Mutating a minibinder against a bacterial sensory transduction regulator

The starting design is a 78-residue helical minibinder that lays its second helix across the strands and adjoining loops of its target, a bacterial sensory transduction regulator from Prevotellaceae.

Target sequence: MAFIEKLEEYLKKEGYLPEMTEFGLQFKSENLDFLSFRDDQDELFLNLFFPQIFEVTEENRQDVLVAIDKANTEVKVAKSSVRFNNAVWVGVEMLLSETYDLGDIVPRALNMMKYYRDVFYHAYAETPSGKAAIEAAQQAEKK

Starting binder sequence: GEMTNEQVKEFLKLAKEELRNDPSFSEREVAEIVLLYALFFLKFYKKNGRNPTREEIEEFIREKGLEKLIELVDEVLS

Predicted structure:
């Protein structure tokens, strides 16, 4: 049984509703979307992603990278990067021993990625682009 | 109008091949793009009881910034 199918089985057992494709799966945790990619050649490797938590533009890119660096420094295990679609993705990728237990790993990994997003948002809010976005939103509310 | 299940599978196959042959995409990026497209089709079907039309997949493609894949839509639907 390929690792992605063991992960699907675990998720179903825990009451999640994973949606499987030939390329990987998606599931929701607390109304947030998470992904795992199929890699049938590596059965001792876990990948989980919290995709597209933030849009990157030419205007905000430098401030986004600063916030990513701060969040990568602060949060253990989870990290982020800018991906092909100019979006920030958070991920947990880890080597597994042959005696791994998904019940020990998956809930903690999900919580670390959710926490990462909050740390990232806070760090971005402190940048010039983040301050400008907050000010613009506040002005729109007053109208 | 709507794509058949066979056309969706063919589109994903062709998109994977097209992106793997493009040096601007790493293998990791190809895997990410293809999974996102596969999930789009799956969720669309679950929500609507059908696959998307040409116009609906083209809108998704334009939103994701991979307009080169629009030509594959024509190939699959021809």
């Amino acid at each position: 049984m390929a690792f992605i199918e063991k992960l699907e089985e675990y998720l179903k057992k825990e009451g999640y509703l994973p949606e499987m494709t030939e390329f990987g799966l998606q599931f929701k945790s607390e109304n947030l979307d998470f992904l795992s990619f199929r890699d049938d050649q590596d059965e001792l490797f876990l990948n989980l992603f919290f995709p597209q938590i933030f849009e990157v533009t030419e205007e905000n890119r430098q401030d986004v990278l600063v916030a990513i660096d701060k969040a990568n420094t602060e949060v253990k295990v989870a990290k982020s990067s800018v991906r092909f679609n100019n979006a920030v993705w958070v991920g947990v990728e880890m080597l597994l021993s042959e005696t791994y237990d998904l019940g020990d790993i998956v809930p903690r990994a999900l919580n670390m990625m959710k926490y990462y997003r909050d740390v990232f948002y806070h760090a971005y809010a402190e940048t010039p682009s983040g301050k400008a976005a907050i000010e613009a939103a506040q002005q729109a509310e007053k109208k | 109008g709507e794509m058949t299940n066979e056309q969706v599978k063919e589109f994903l196959k062709l998109a994977k091949e097209e992106l793997r042959n493009d040096p601007s995409f790493s293998e990791r990026e190809v895997a990410e793009i293809v999974l996102l497209y596969a999930l789009f089709f799956l969720k669309f079907y679950k929500k609507n009881g059908r696959n998307p039309t040409r116009e609906e997949i083209e809108e998704f493609i334009r939103e994701k910034g991979l307009e080169k894949l629009i030509e594959l839509v024509d190939e699959v639907l021809s």

Along that helix, binder V34, L35 and A38 gather around target F23, while binder E29, E32, I33 and L36 meet the patch formed by target F84 and W89. Salt bridges join binder R28 to target E93, binder E32 to target R83, and binder K46 to target E19. All structures and binding outcomes here are computational estimates, and none has been measured.

What happens when the binder takes the mutation E32K? Predicted binding is far weaker. Binder E32 lies against target F37, F84 and W89 and pairs with target R83, whereas the mutant cannot be placed reliably. Lysine probably turns the attraction to that arginine into repulsion.

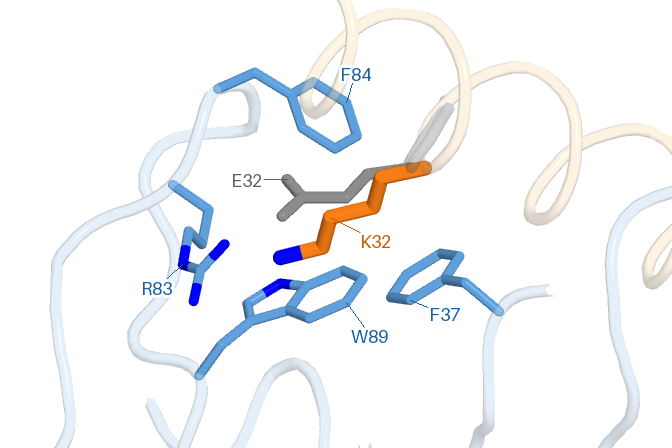
E32K laid onto the earlier design's pose, with the old side chain gray, the new one orange, and target F37, R83, F84 and W89 blue. The close-ups each come from a single predicted structure, whose polar contacts are dashed; only those that persist from model to model count as bonds in the text.

How does L35N, in the middle of the second helix, fare? This mutant is much less likely to bind, by the model. The leucine nestles among target F23, G24, L35 and F37, and with asparagine no dependable pose emerges. A polar amide seems poorly suited to this oily patch.

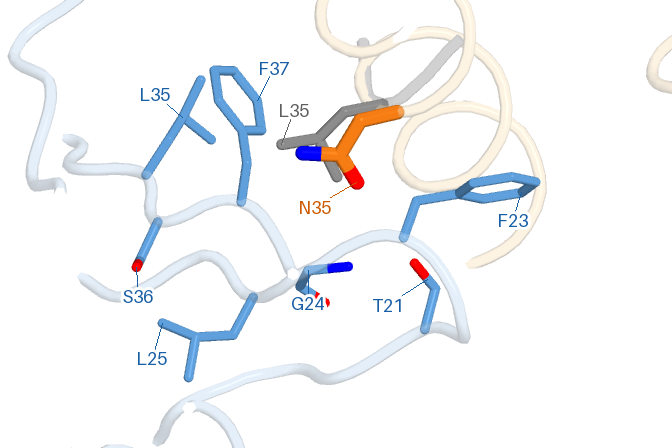
Binder L35N beside target T21, F23, G24, L35 and F37.

What does A38L do? It is expected to reduce affinity sharply. Binder A38 sits against target T21 and F23, and the mutant's placement is uncertain. Both side chains are nonpolar, so the likely problem is size: the helix may lie too close to the target for a leucine.

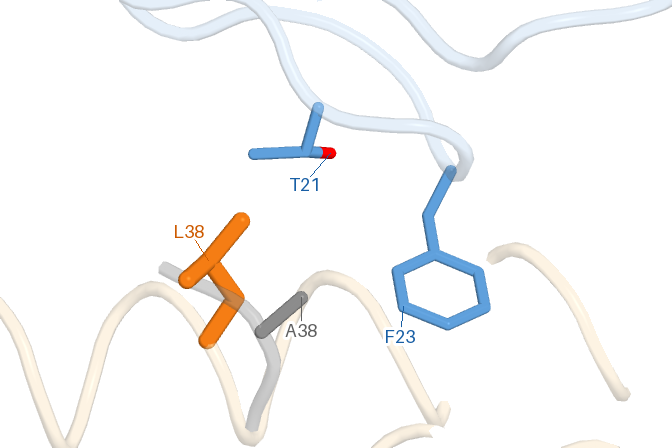
Binder A38L with target T21 and F23.

What follows from K46Y, farther along the helix? The mutant underperforms badly in silico. Tyrosine cannot reproduce the salt bridge from binder K46 to target E19, and no convincing complex is predicted. The lost charge is a plausible cause, though the ring's bulk could also matter.

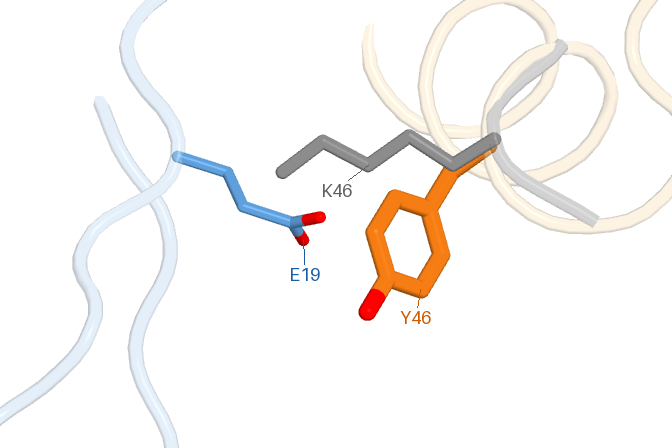
Binder K46Y laid onto the earlier design's pose, with target E19.

How does A31R compare? Predicted binding is stronger, and this mutant becomes the working design. Alanine only grazes target F37, but arginine rests against that ring and forms a salt bridge with target E93. Its long carbon stem and positive tip appear to suit a spot where an aromatic residue neighbors an acidic one.

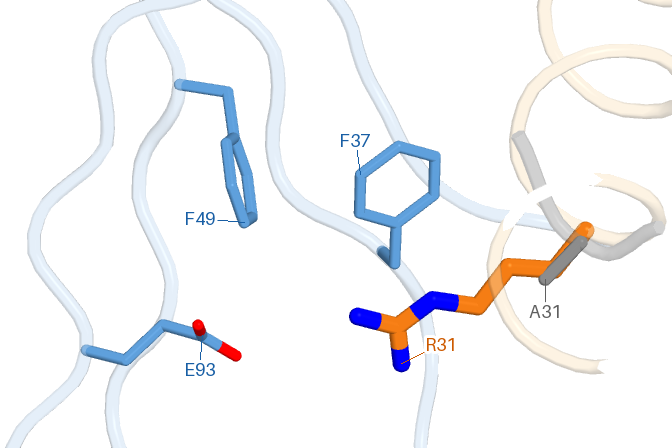
Binder A31R with target F37, F49 and E93.

What comes of reversing a charge on the third helix with E59K? Predicted binding is essentially unchanged, so the working design keeps E59. Neither side chain makes lasting contact with the target, which probably explains why the charge matters so little here.

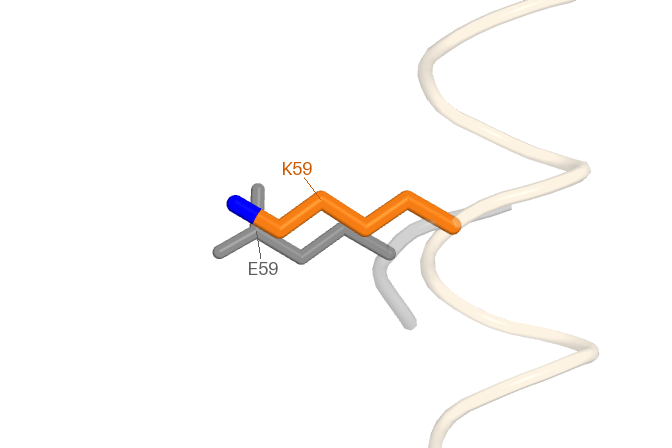
Binder E59K, with no target residue close enough to be drawn.

Does K16R, on the first helix, change anything? The mutant performs about the same in silico and is not kept. Lysine and arginine both just brush target F23, so the exchange preserves the charge and adds no real packing.

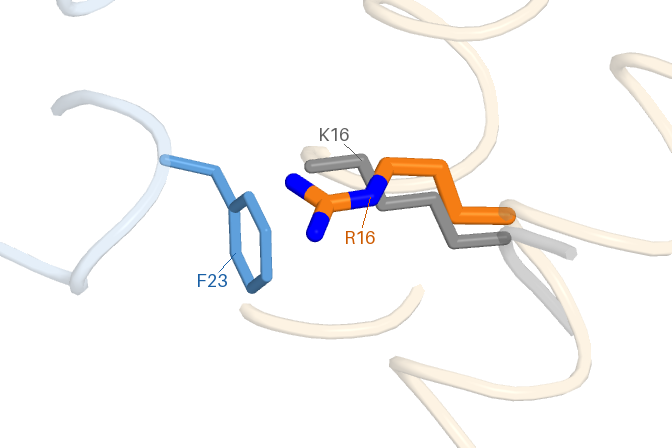
Binder K16R near target F23.

What is the effect of shortening an acidic side chain with E29D? It is expected to enhance affinity, and it joins A31R in the working design. Binder E29 leans on target F84, while aspartate hardly reaches it. Less contact does not readily explain the gain, although drawing a negative charge back from a nonpolar ring might help.

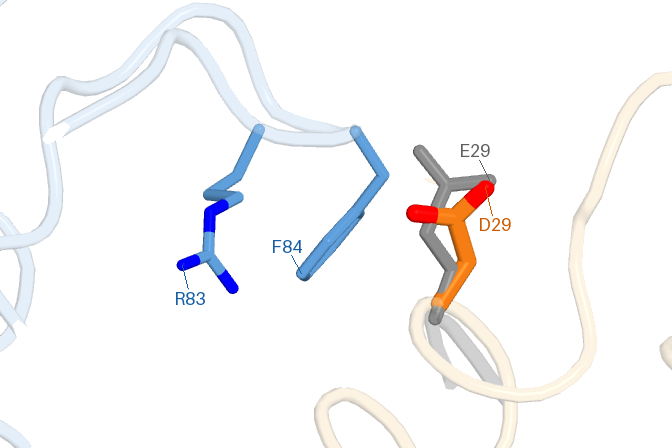
Binder E29D with target R83 and F84.

How does the working design respond to E32M? The mutation is predicted to diminish binding and is dropped. Methionine keeps the packing against target F37, R83, F84 and W89 and adds target F49, but gives up the salt bridge to R83. Nearby, binder D29 picks up target R83, binder R31 switches from target E93 to target D39, and binder L36 loses target F84. Together with E32K, this suggests that position 32 needs a negative charge, which extra nonpolar contact does not replace.

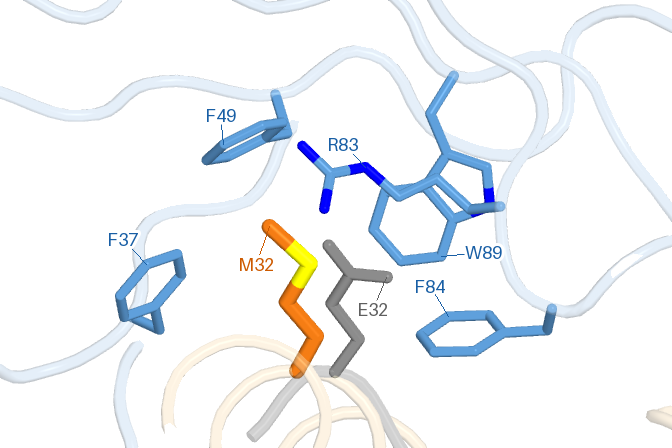
Binder E32M among target F37, F49, R83, F84 and W89.

What happens when V34M, K64Q and L72V arrive together? The mutant outperforms the working design in silico, and all three mutations are carried forward. Binder M34 lies against target F23, as valine did. Binder Q64 lightly touches target Q52, F84 and N85, where lysine skimmed only N85, and binder position 72 has no steady contact in either form. Methionine may fit the phenylalanine better, but no single mutation can be credited.

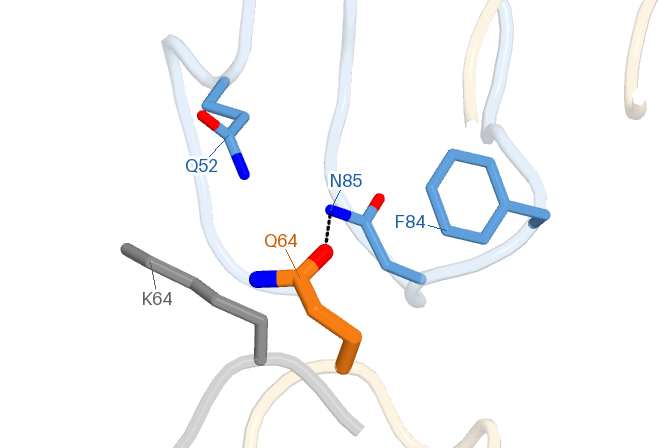
Binder K64Q with target Q52, F84 and N85.

What does L35K do to the design? Predicted binding is much weaker. Leucine's fit against target F23, G24, L35 and F37 gives way to a complex the model cannot settle on. Lysine has a long carbon chain, but burying its charged end here is probably costly.

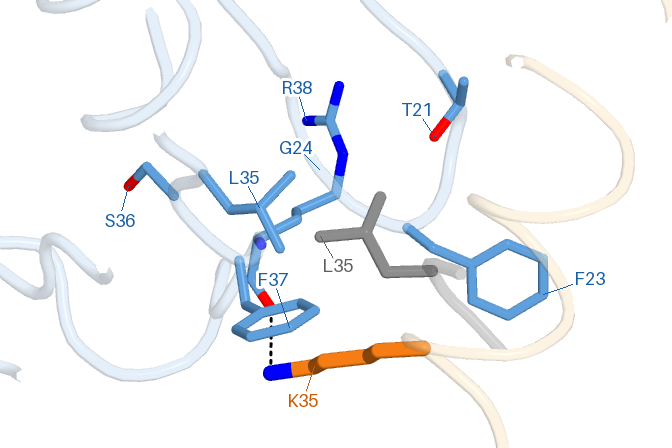
Binder L35K facing target T21, F23, G24, L35 and F37.

And what of a smaller side chain there, with L35S? This is expected to reduce affinity greatly as well. Serine still meets target F23 and F37 but loses target G24 and L35. With asparagine, lysine and serine all faring poorly, the site appears to call for a sizable hydrophobic side chain.

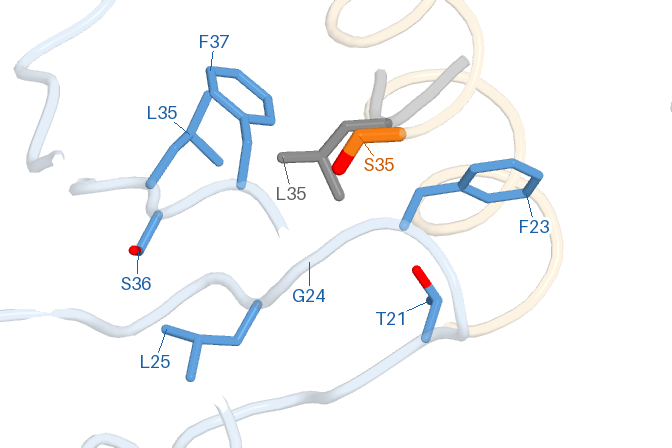
Binder L35S facing target T21, F23, G24, L35 and F37.

How do L42H, Q64Y and L66Y fare as a set? By the model, the mutant is less likely to bind, and it is set aside. Binder H42 still rests on target E19, and binder Y64 keeps the faint contacts with target Q52, F84 and N85. In a binder loop, L66 packs against target F84, but Y66 has no stable contact. That loss might contribute, though its effect cannot be separated from the other changes.

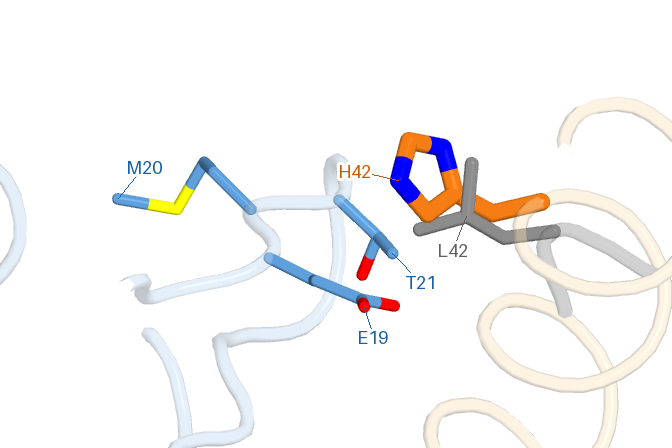
Binder L42H with target E19, M20 and T21.

What is the result of L36K? It is predicted to diminish binding severely. Binder L36 covers target F84 and W89, and the lysine mutant has no trustworthy bound arrangement. These aromatic side chains probably favor a nonpolar partner over a charge that must shed water to sit between the proteins.

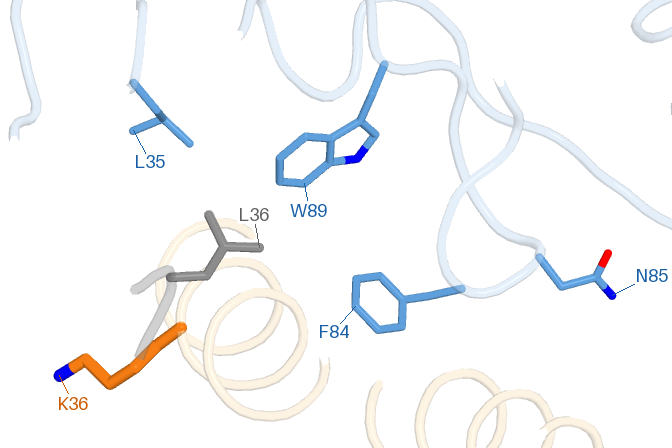
Binder L36K with target L35, F84, N85 and W89.

Where does combining M34V, L42Y and L66M lead? The mutant underperforms by a wide margin in silico. Each binder position keeps its partner, 34 with target F23, 42 with target E19 and 66 with target F84, so the contacts do not explain the drop. Both mutants that put a ring at binder position 42 lose ground, but neither tests that change alone.

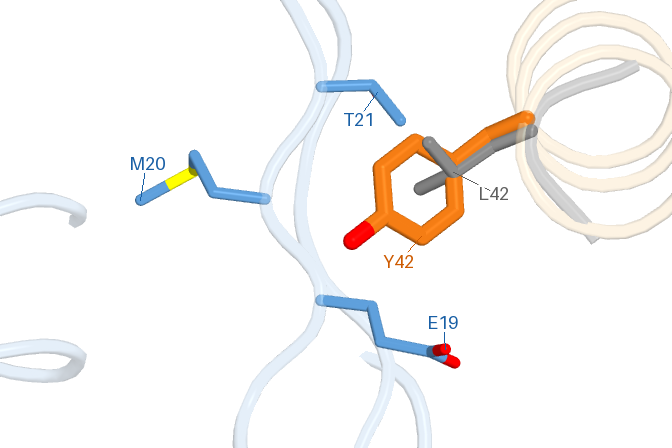
Binder L42Y with target E19, M20 and T21.

Does trimming a side chain with I33V matter? Expected affinity stays about level, and the working design retains I33. Valine contacts target F84 just as isoleucine does, so either branched, nonpolar residue seems adequate.

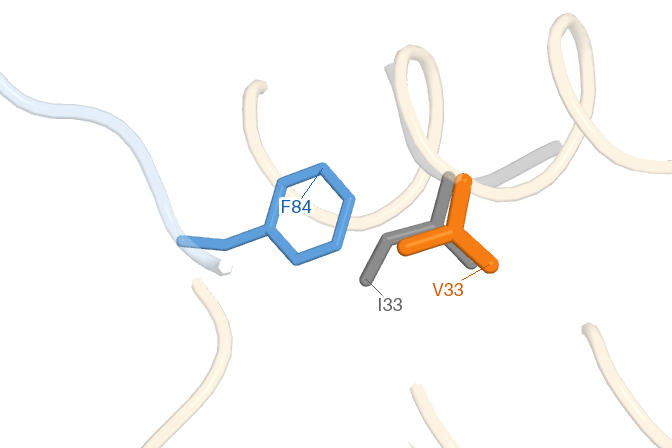
Binder I33V beside target F84.

How does A38W perform? Predicted binding is far weaker. Tryptophan still contacts target T21 and F23, and binder L35 gains target T21. However, binder L39 loses that threonine, and binder K43 loses its hydrogen bond to target Q26. Read alongside A38L, this suggests that bulk at position 38 disturbs the seating of the helix.

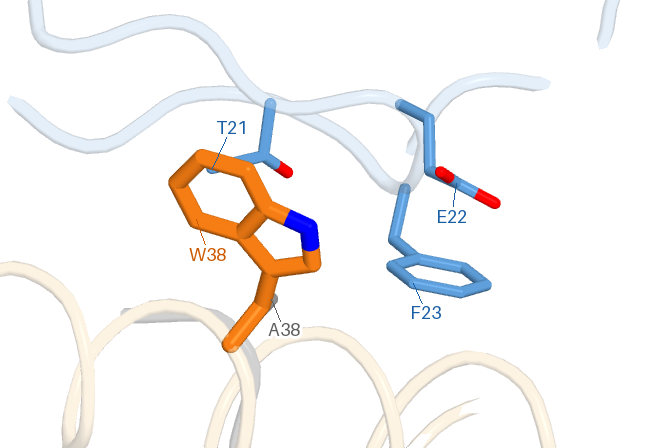
Binder A38W with target T21, E22 and F23.

What does the loop mutation L66S bring? The mutant is about as likely to bind, by the model, and is not adopted. Leucine rests on target F84, whereas serine scarcely reaches it. That contact therefore looks dispensable, which weakens it as an explanation for the earlier mutant containing L66Y.

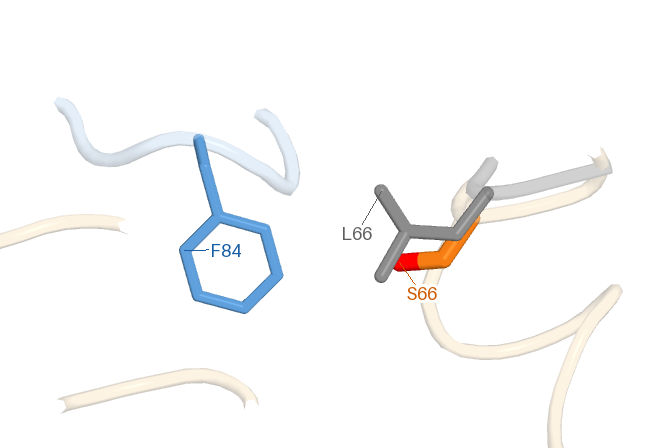
Binder L66S near target F84.

The best design overall carries A31R, E29D, V34M, K64Q and L72V. Its predicted binding is far stronger than that of the starting design, and its interface is modelled with confidence.

Final binder sequence: GEMTNEQVKEFLKLAKEELRNDPSFSERDVREIMLLYALFFLKFYKKNGRNPTREEIEEFIREQGLEKLIEVVDEVLS

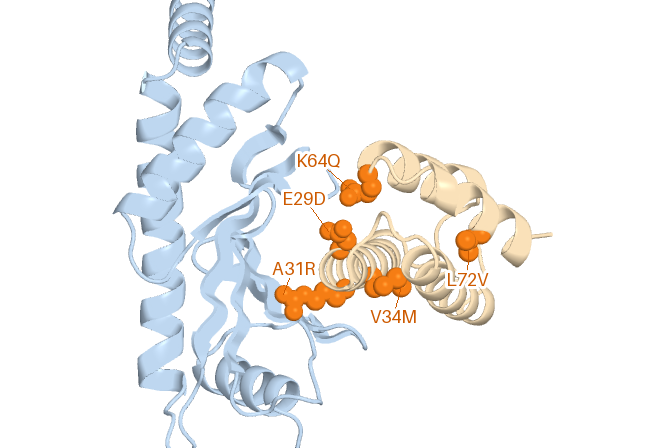
The final complex, with the target pale blue, the binder pale orange, and the side chains that differ from the start as orange spheres.

Against this target, the predictions favor a helix with a hydrophobic center and matched charges on either side. At the center, they favor leucine at binder position 35 for the patch around target F23 and F37, leucine at binder position 36 for target F84 and W89, and a small alanine at binder position 38, close against target T21 and F23. On the flanks, they favor binder E32 opposite target R83, binder R31 reaching past target F37 to target E93, and binder K46 opposite target E19.

Elsewhere on the binder, aspartate is preferred to glutamate at position 29, while support for M34, Q64, V72 and keeping L42 comes only from combined mutations. Positions 16, 33, 59 and 66 tolerate the single changes tried. What the predictions disfavor most clearly is a polar or charged residue at binder position 35, lysine at 36, bulk at 38, and giving up the complementary charge at 32 or 46.